Changing a nanobody against S-adenosylmethionine tRNA ribosyltransferase

The target was S-adenosylmethionine tRNA ribosyltransferase from Betaproteobacteria, possibly a single domain of it.

Target sequence: MDQIPLPPNAPALLAALLATRRPEASICPSELARVLAEQAGEPQAWRRWMPAAREAAVTLARLGRVRITQGAIERSPDEPMRGAIRIRRGPGFESL

Starting nanobody, numbered sequentially along the chain like the target: QVQLVESGGGSVQAGGSLRLSCAASGSSVNFMVMGWYRQAPGKQRELVAAIASGGRTKYADFVKGRFTISRDNAKNTVYLQMNSLKPEDTAVYYCKAGLTFSGGSEGDYAYWGQGTQVTVSS

The predicted pose of the binder on its target:
Amino acid sequence: MDQIPLPPNAPALLAALLATRRPEASICPSELARVLAEQAGEPQAWRRWMPAAREAAVTLARLGRVRITQGAIERSPDEPMRGAIRIRRGPGFESL
Amino acid sequence: QVQLVESGGGSVQAGGSLRLSCAASGSSVNFMVMGWYRQAPGKQRELVAAIASGGRTKYADFVKGRFTISRDNAKNTVYLQMNSLKPEDTAVYYCKAGLTFSGGSEGDYAYWGQGTQVTVSS
Repeated sequence: MDQIPLPPNAPALLAALLATRRPEASICPSELARVLAEQAGEPQAWRRWMPAAREAAVTLARLGRVRITQGAIERSPDEPMRGAIRIRRGPGFESL
Repeated sequence: QVQLVESGGGSVQAGGSLRLSCAASGSSVNFMVMGWYRQAPGKQRELVAAIASGGRTKYADFVKGRFTISRDNAKNTVYLQMNSLKPEDTAVYYCKAGLTFSGGSEGDYAYWGQGTQVTVSS
């Protein structure tokens, strides 16, 4: 029934969220999903926002602004990714 | 990187109206939750109203339909229309830009304005 469209600000929110962490730190997509859900008024349903959070990460990774890793392996944003990922600042990272 | 400047405060008699404005500069705040907080002398700062990037709003219980928050993303500005003002609304009103409505503890990232005085006389 309901699809949650990618909010146009999700990549910007991801960058801002990463900027609150140390430069070398990583975050889980669920941290962004929880922010998106809270802004939408459905904090308890944050899991519905996981696809949007992962898509925001792919968007920024394609721009070189973040890196997506699984363990020690950096993943290409153009490859299918299964399982848990971590999001880190990339070479082109810019905060607010 | 973001500066917030409030305006529109002043003195008004009970029952009157004021419109507060908060202009953001330095960077776009379109992705942020914008809000108004107030602090009366000797009291803790409290939420008045907030508006998310998608337009969803939250109001403190004491507002009871008297105030309306809105935003103009093209102007990078948020507004608070205050109607039916009461003496207990007297306070300094602060604009806030953050990532969530709560401004929660973890990962909190917030900018604050300098504040604008609102005085409501009987």

Every structure and outcome here reflects how a prediction model saw the interface, and none came from an experiment.

The first variant carried R56V, in the nanobody's CDR2, and the modelled interface improved. R56 had donated hydrogen bonds to the backbone of target E38 and Q39 and had lain against A40 and G41, where a target helix ends. V56 kept only the contact with A40. Arginine is long, flexible and costly to strip of water, so its hydrogen bonds may have repaid less than a compact nonpolar group beside an alanine did. This variant became the running best.

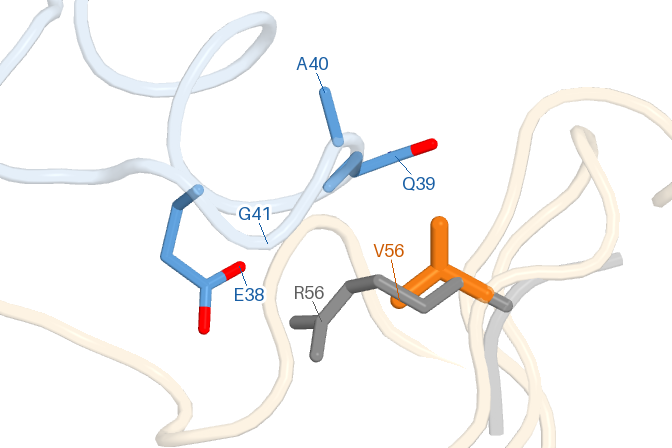
R56V beside target E38, Q39, A40 and G41, with the old side chain in gray, the new one in orange and target residues in blue. The close-ups each come from a single predicted structure, whose polar contacts are dashed; the description keeps to bonds found in a majority of the models.

With F31L, in CDR1, the nanobody was predicted to bind more tightly. F31 had spread across target N9, A12, L13, A16 and L96. The smaller leucine rested on A12 and kept the backbone hydrogen bond to target Q39. Other contacts appeared: binder G54 made a backbone-to-backbone hydrogen bond with target L6, binder V56 reached target P5, and binder S102 formed a hydrogen bond with target E38. Removing the ring may have let the nanobody settle differently, trading local contact for a better fit elsewhere. F31L was carried forward.

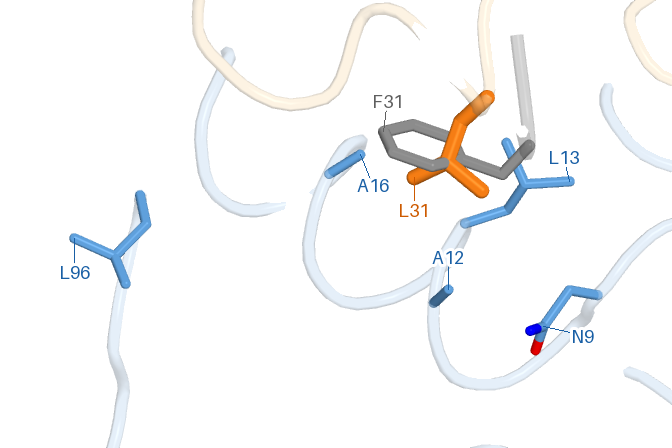
F31L with target N9, A12, L13, A16 and L96.

Next came S27P, also in CDR1, which improved the modelled interface. The serine had formed a hydrogen bond with the backbone of L96, the last residue of the target chain, whereas the proline made no consistent contact with the target. The contacts therefore did not explain the gain. Proline restricts the backbone and may have steadied the loop in a useful shape. The change joined the running best.

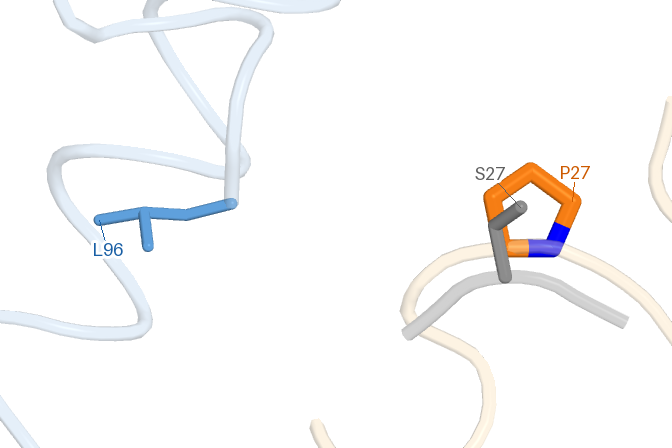
S27P near target L96.

L99D, in CDR3, caused the modelled interface to deteriorate sharply. L99 had rested against target A16 and L17, on the nonpolar face of a helix, while its backbone formed a hydrogen bond with target Q39. With aspartate there, the model could not place the nanobody reliably, so there were no new contacts to interpret. A likely reason was that burying a carboxylate against alanine and leucine takes away its water without offering a polar partner. The running best kept L99.

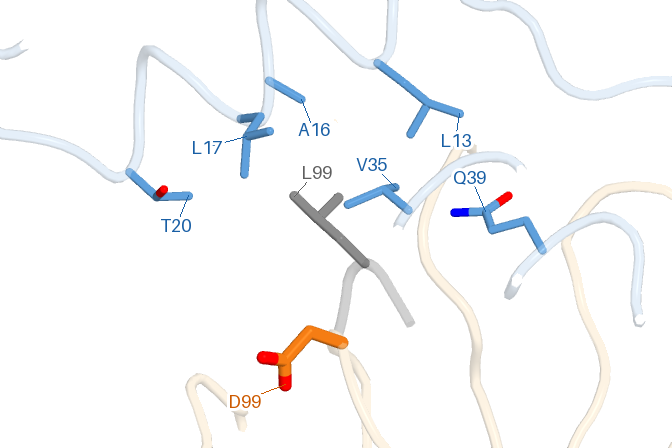
L99D, laid onto the earlier design's pose, among target L13, A16, L17, T20, V35 and Q39.

The variant with F101Y, in CDR3, was predicted to bind much more weakly. Like the phenylalanine, the tyrosine lay against target E38 and made a backbone hydrogen bond to it. The differences were farther away: binder L31 gained contact with target L13, while the G54 hydrogen bond to target L6 and the V56 contact with target P5 disappeared. The added hydroxyl may have nudged the whole pose, although the local contacts did not account for so large a loss. F101 stayed.

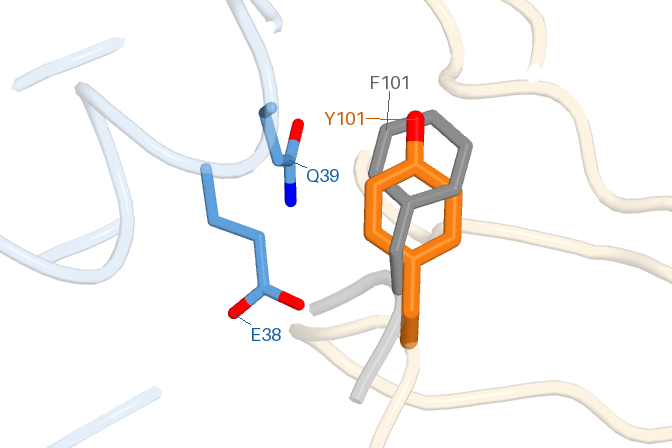
F101Y next to target E38 and Q39.

When V33Q was tried in CDR1, the modelled interface deteriorated. V33 had sat snugly against target Q39, but the longer glutamine only grazed E38 and Q39. Binder L31 again picked up target L13, and again G54 and V56 lost their links to target L6 and P5. Binder F101 also lost its close fit against E38. A short, branched side chain seemed to suit the space beside Q39 better than a long polar one, and the change was dropped.

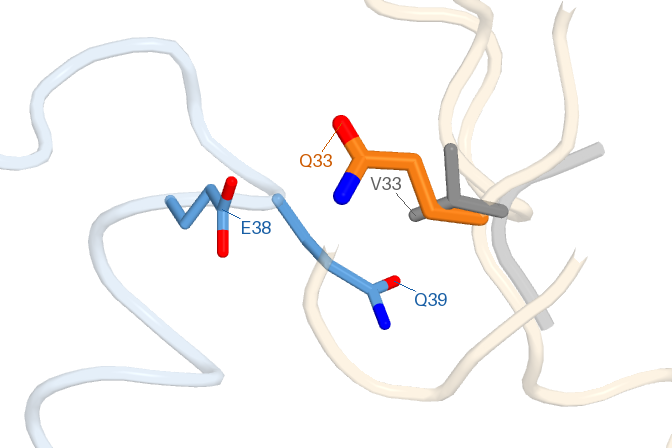
V33Q alongside target E38 and Q39.

L99Q led to a prediction of far weaker binding. The leucine's contacts with target A16, L17 and Q39 gave way to a complex whose arrangement the model could not settle. Glutamine is neutral and fairly close to leucine in size, so charge alone was unlikely to explain the aspartate result. Polarity itself appeared to be costly against this patch. The running best was unchanged.

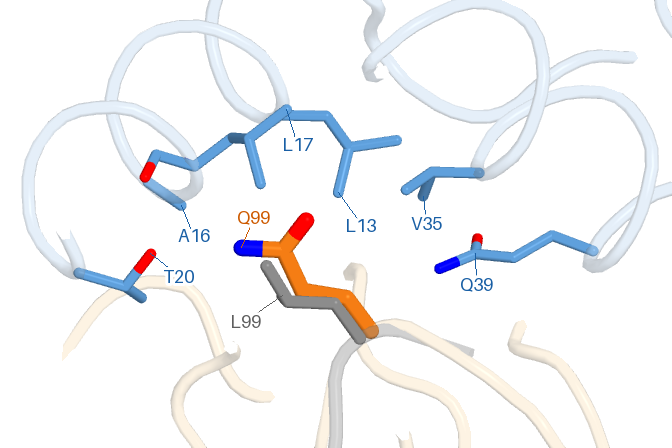
L99Q with target L13, A16, L17, T20, V35 and Q39.

With L31Q, the modelled interface deteriorated. The glutamine kept the leucine's contact with target A12 and its backbone hydrogen bond to Q39, and it also reached L13. Those neighboring side chains are nonpolar, however, and could not satisfy an amide. Taken with F31L, this suggested that the position preferred a nonpolar side chain of moderate size, and that touching more of the target did not guarantee a better fit. L31 was retained.

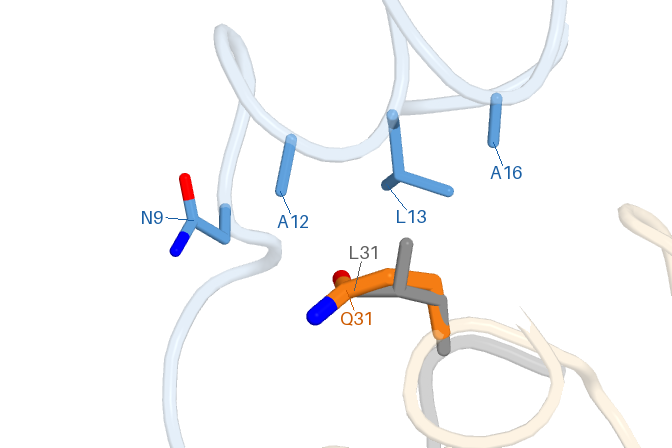
L31Q near target N9, A12, L13 and A16.

The nanobody carrying L99Y was predicted to bind much more weakly. Tyrosine preserved the contacts with target A16 and L17 and the backbone hydrogen bond to Q39, and added contact with L13. Binder L31 reached target L13 as well, but the G54 bond to target L6 and the V56 contact with target P5 were lost. The ring may have been too bulky, or its hydroxyl too polar, for a site that leucine filled well. The running best again kept leucine.

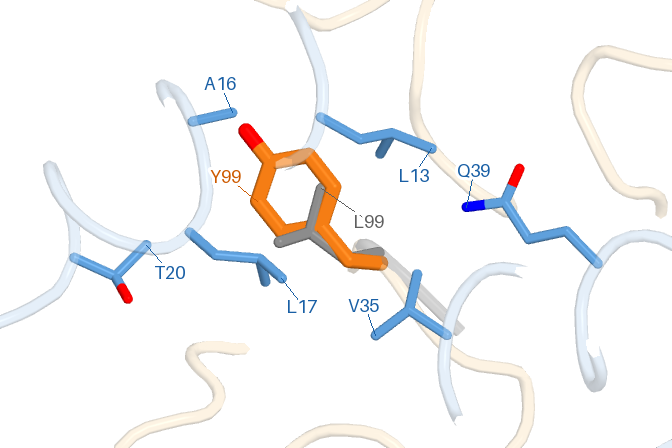
L99Y among target L13, A16, L17, T20, V35 and Q39.

S28E, in CDR1, made the modelled interface deteriorate. The serine had only brushed target A16, and the glutamate found no lasting contact at all. So little was lost that the contacts said little about the cause. One possibility was that a negative charge was poorly suited to the alanine-rich helix surface nearby. The change was not kept.

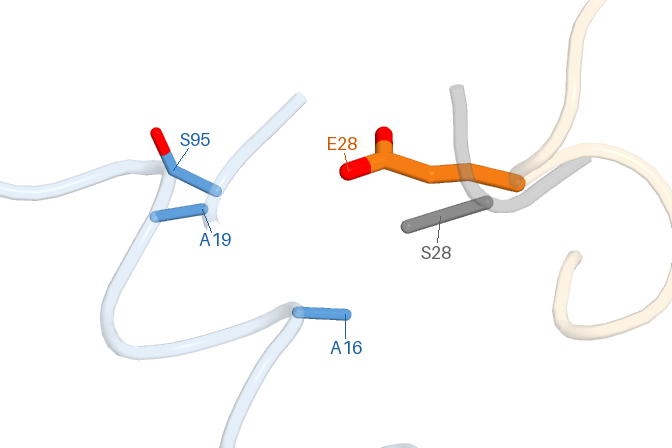
S28E near target A16, A19 and S95.

For L99E, the modelled interface deteriorated severely. Where leucine had fitted against target A16 and L17, glutamate left the model without a trustworthy binding arrangement. Its extra length relative to aspartate brought no rescue. Two acids, an amide and a large polar aromatic had now all fared far worse than leucine, which pointed to a need for both nonpolar character and the right size. L99 remained.

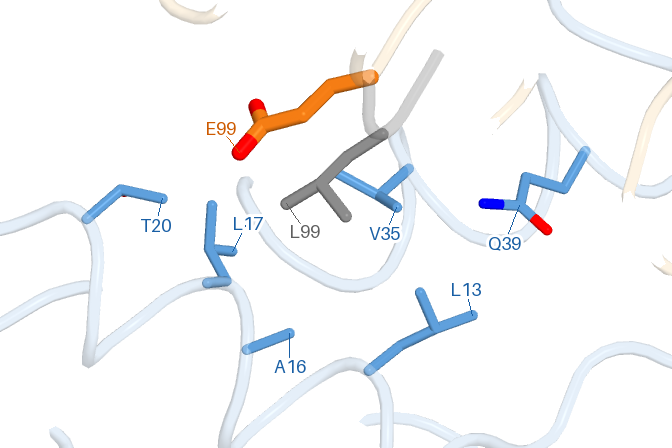
L99E, laid onto the earlier design's pose, with target L13, A16, L17, T20, V35 and Q39.

Y109P, in CDR3, gave a variant predicted to bind more tightly. Both the tyrosine and the proline lay against target T20, so the contacts alone did not explain the difference. The small proline ring was evidently enough to maintain that contact, and it may also have reduced the flexibility of the long loop. This variant became the running best.

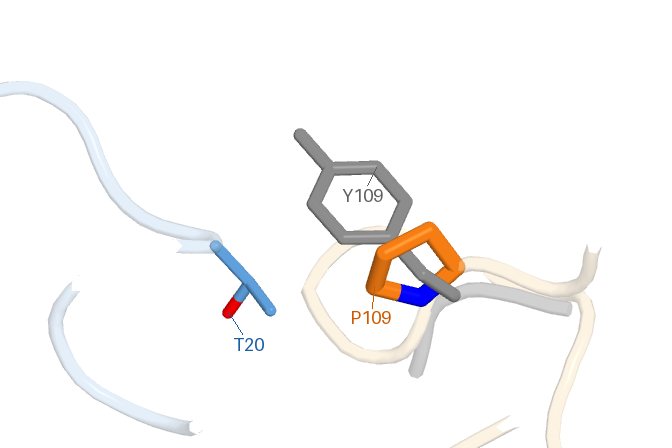
Y109P beside target T20.

After G54V, in CDR2, the modelled interface was about as good as before. The glycine had only skimmed target P5 and L6, in the proline-rich stretch near the start of the target chain. Valine made firmer contact with L6, but binder V56 lost its contact with target P5. The gain and the loss may have cancelled, and the running best kept G54.

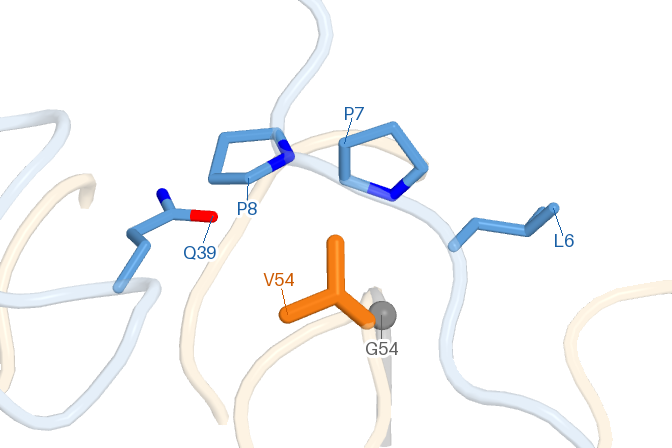
G54V with target L6, P7, P8 and Q39.

The combination S28F + A52S + G54V improved the modelled interface. In CDR1, where S28 had just brushed target A16, F28 covered A15, A16, A19 and S95. In CDR2, S52 kept the alanine's contact with target Q39 and added a hydrogen bond to its backbone, while V54 lay against target P8 in place of the glycine's faint contact with P5 and L6. Binder S53 gained a backbone hydrogen bond to target Q39, binder V56 exchanged target P5 for G41, and binder S102 lost a backbone hydrogen bond to target E38.

An aromatic ring over exposed alanines and a small hydroxyl beside a backbone partner both made chemical sense. Neither was tested alone, however, and G54V had been neutral by itself, so the gain could not be assigned to any one change. All three were carried forward.

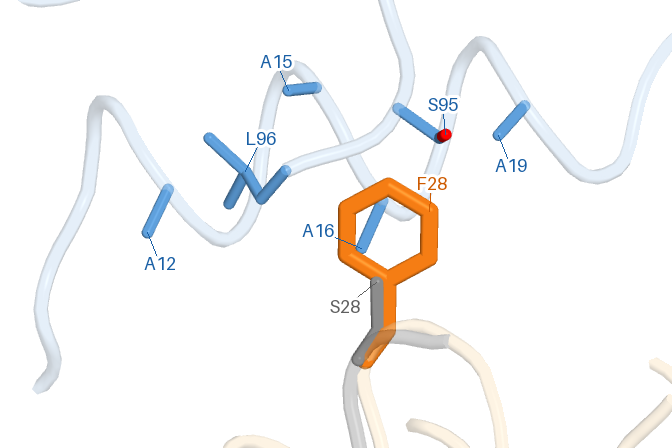
S28F with target A12, A15, A16, A19, S95 and L96.

V54I left predicted binding essentially unchanged. Valine had touched target P8, and the slightly longer isoleucine reached P5, Q39 and A40 as well. Meanwhile, binder V56 lost its contact with target G41. As with G54V, growth at this position seemed to come at the neighbor's expense. The running best kept V54.

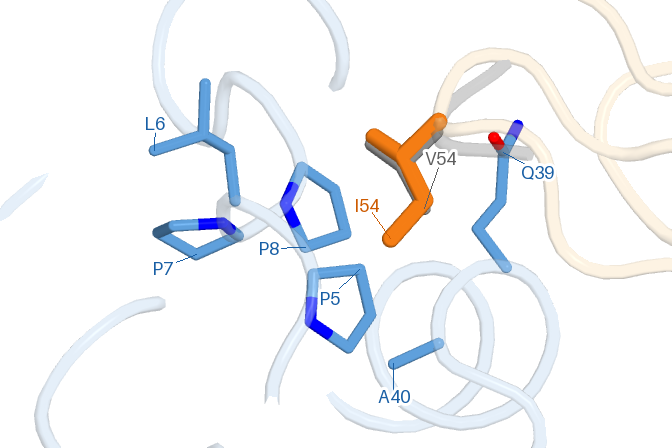
V54I among target P5, L6, P7, P8, Q39 and A40.

With V54Y, the nanobody was predicted to bind more weakly. The tyrosine extended beyond the valine's contact with target P8 to P7, L13 and Q39, and formed a hydrogen bond with the backbone of N9. These added contacts did not explain the decline. Since glycine, valine and isoleucine had all been tolerated, the large ring may have been accommodated only with some strain. V54 stayed.

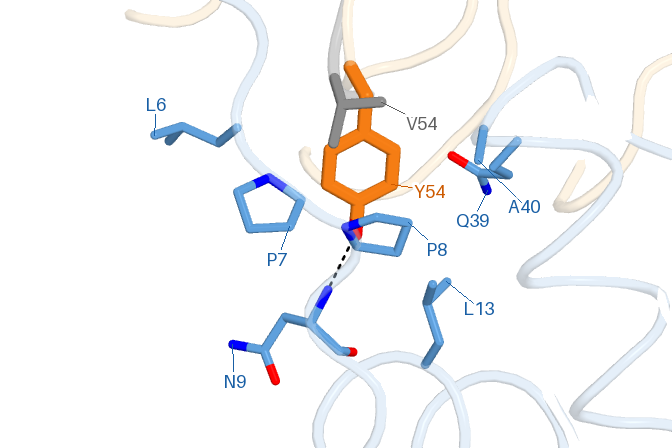
V54Y with target L6, P7, P8, N9, L13, Q39 and A40.

Under S53F + S102D + G107Y, the modelled interface deteriorated greatly. In CDR2, F53 kept the backbone hydrogen bond to target Q39 but replaced the serine's side-chain hydrogen bond with simple contact. In CDR3, S102 had formed a hydrogen bond with target E38, whereas D102 put a negative charge close to that glutamate. Y107 preserved the glycine's backbone hydrogen bond to target R21 and also leaned against that residue. Binder V54 lost contact with target P8. Charge repulsion and the missing hydrogen bonds were plausible causes, but the three changes were not separated. None was kept.

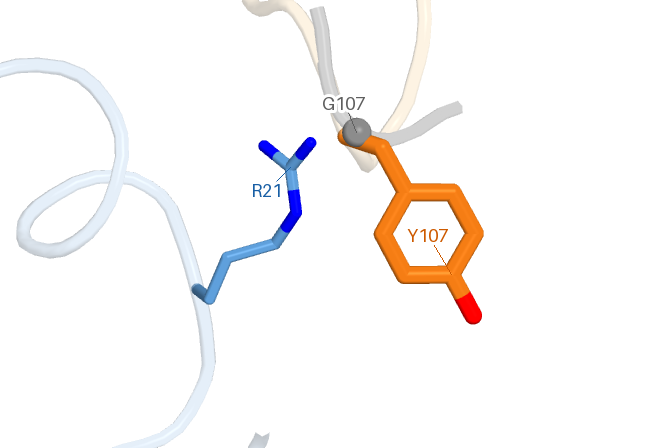
G107Y beside target R21.

The best design overall was the one reached with S28F + A52S + G54V. Relative to the start, it carried S27P + S28F + F31L + A52S + G54V + R56V + Y109P. It was predicted to bind much more tightly than the starting nanobody, and the model was confident in its interface.

Final sequence: QVQLVESGGGSVQAGGSLRLSCAASGPFVNLMVMGWYRQAPGKQRELVAAISSVGVTKYADFVKGRFTISRDNAKNTVYLQMNSLKPEDTAVYYCKAGLTFSGGSEGDPAYWGQGTQVTVSS

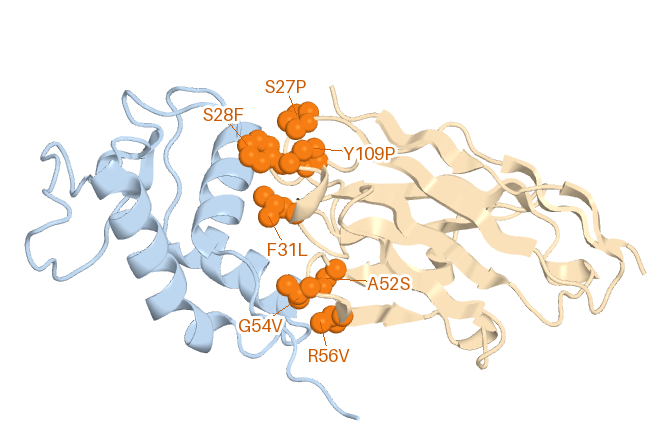
The whole final complex, with the target in pale blue, the binder in pale orange and the side chains that differ from the start as orange spheres.

The predictions favored a binder that covered the nonpolar face of the target helix running from A12 to T20. Leucine at binder position 99, against target A16 and L17, was the clearest requirement, with acidic, amide and tyrosine replacements all strongly disfavored. Binder position 31, over target A12 and L13, did better with leucine than with phenylalanine or glutamine. At position 28, phenylalanine across target A15, A16 and A19 belonged to a favorable combination, while glutamate was disfavored.

The other anchor was the helix end around target E38 and Q39. Q39 formed hydrogen bonds with the backbones of binder L31, S53 and L99 and with the small hydroxyls of S52 and S53, and binder V33 fitted beside it. Target E38 was held by binder T100, F101 and S102. Here the predictions favored keeping valine at 33 and phenylalanine at 101, and they hinted, from a combined change only, against bulk at 53 or an acid at 102.

Around the edges, the predictions favored valine over arginine at binder position 56, nothing as large as tyrosine at 54, and proline at 27 and 109. Across the interface, well-fitted nonpolar side chains and small hydrogen-bonding groups tended to fare best, and extra contacts alone were a poor guide to tighter predicted binding.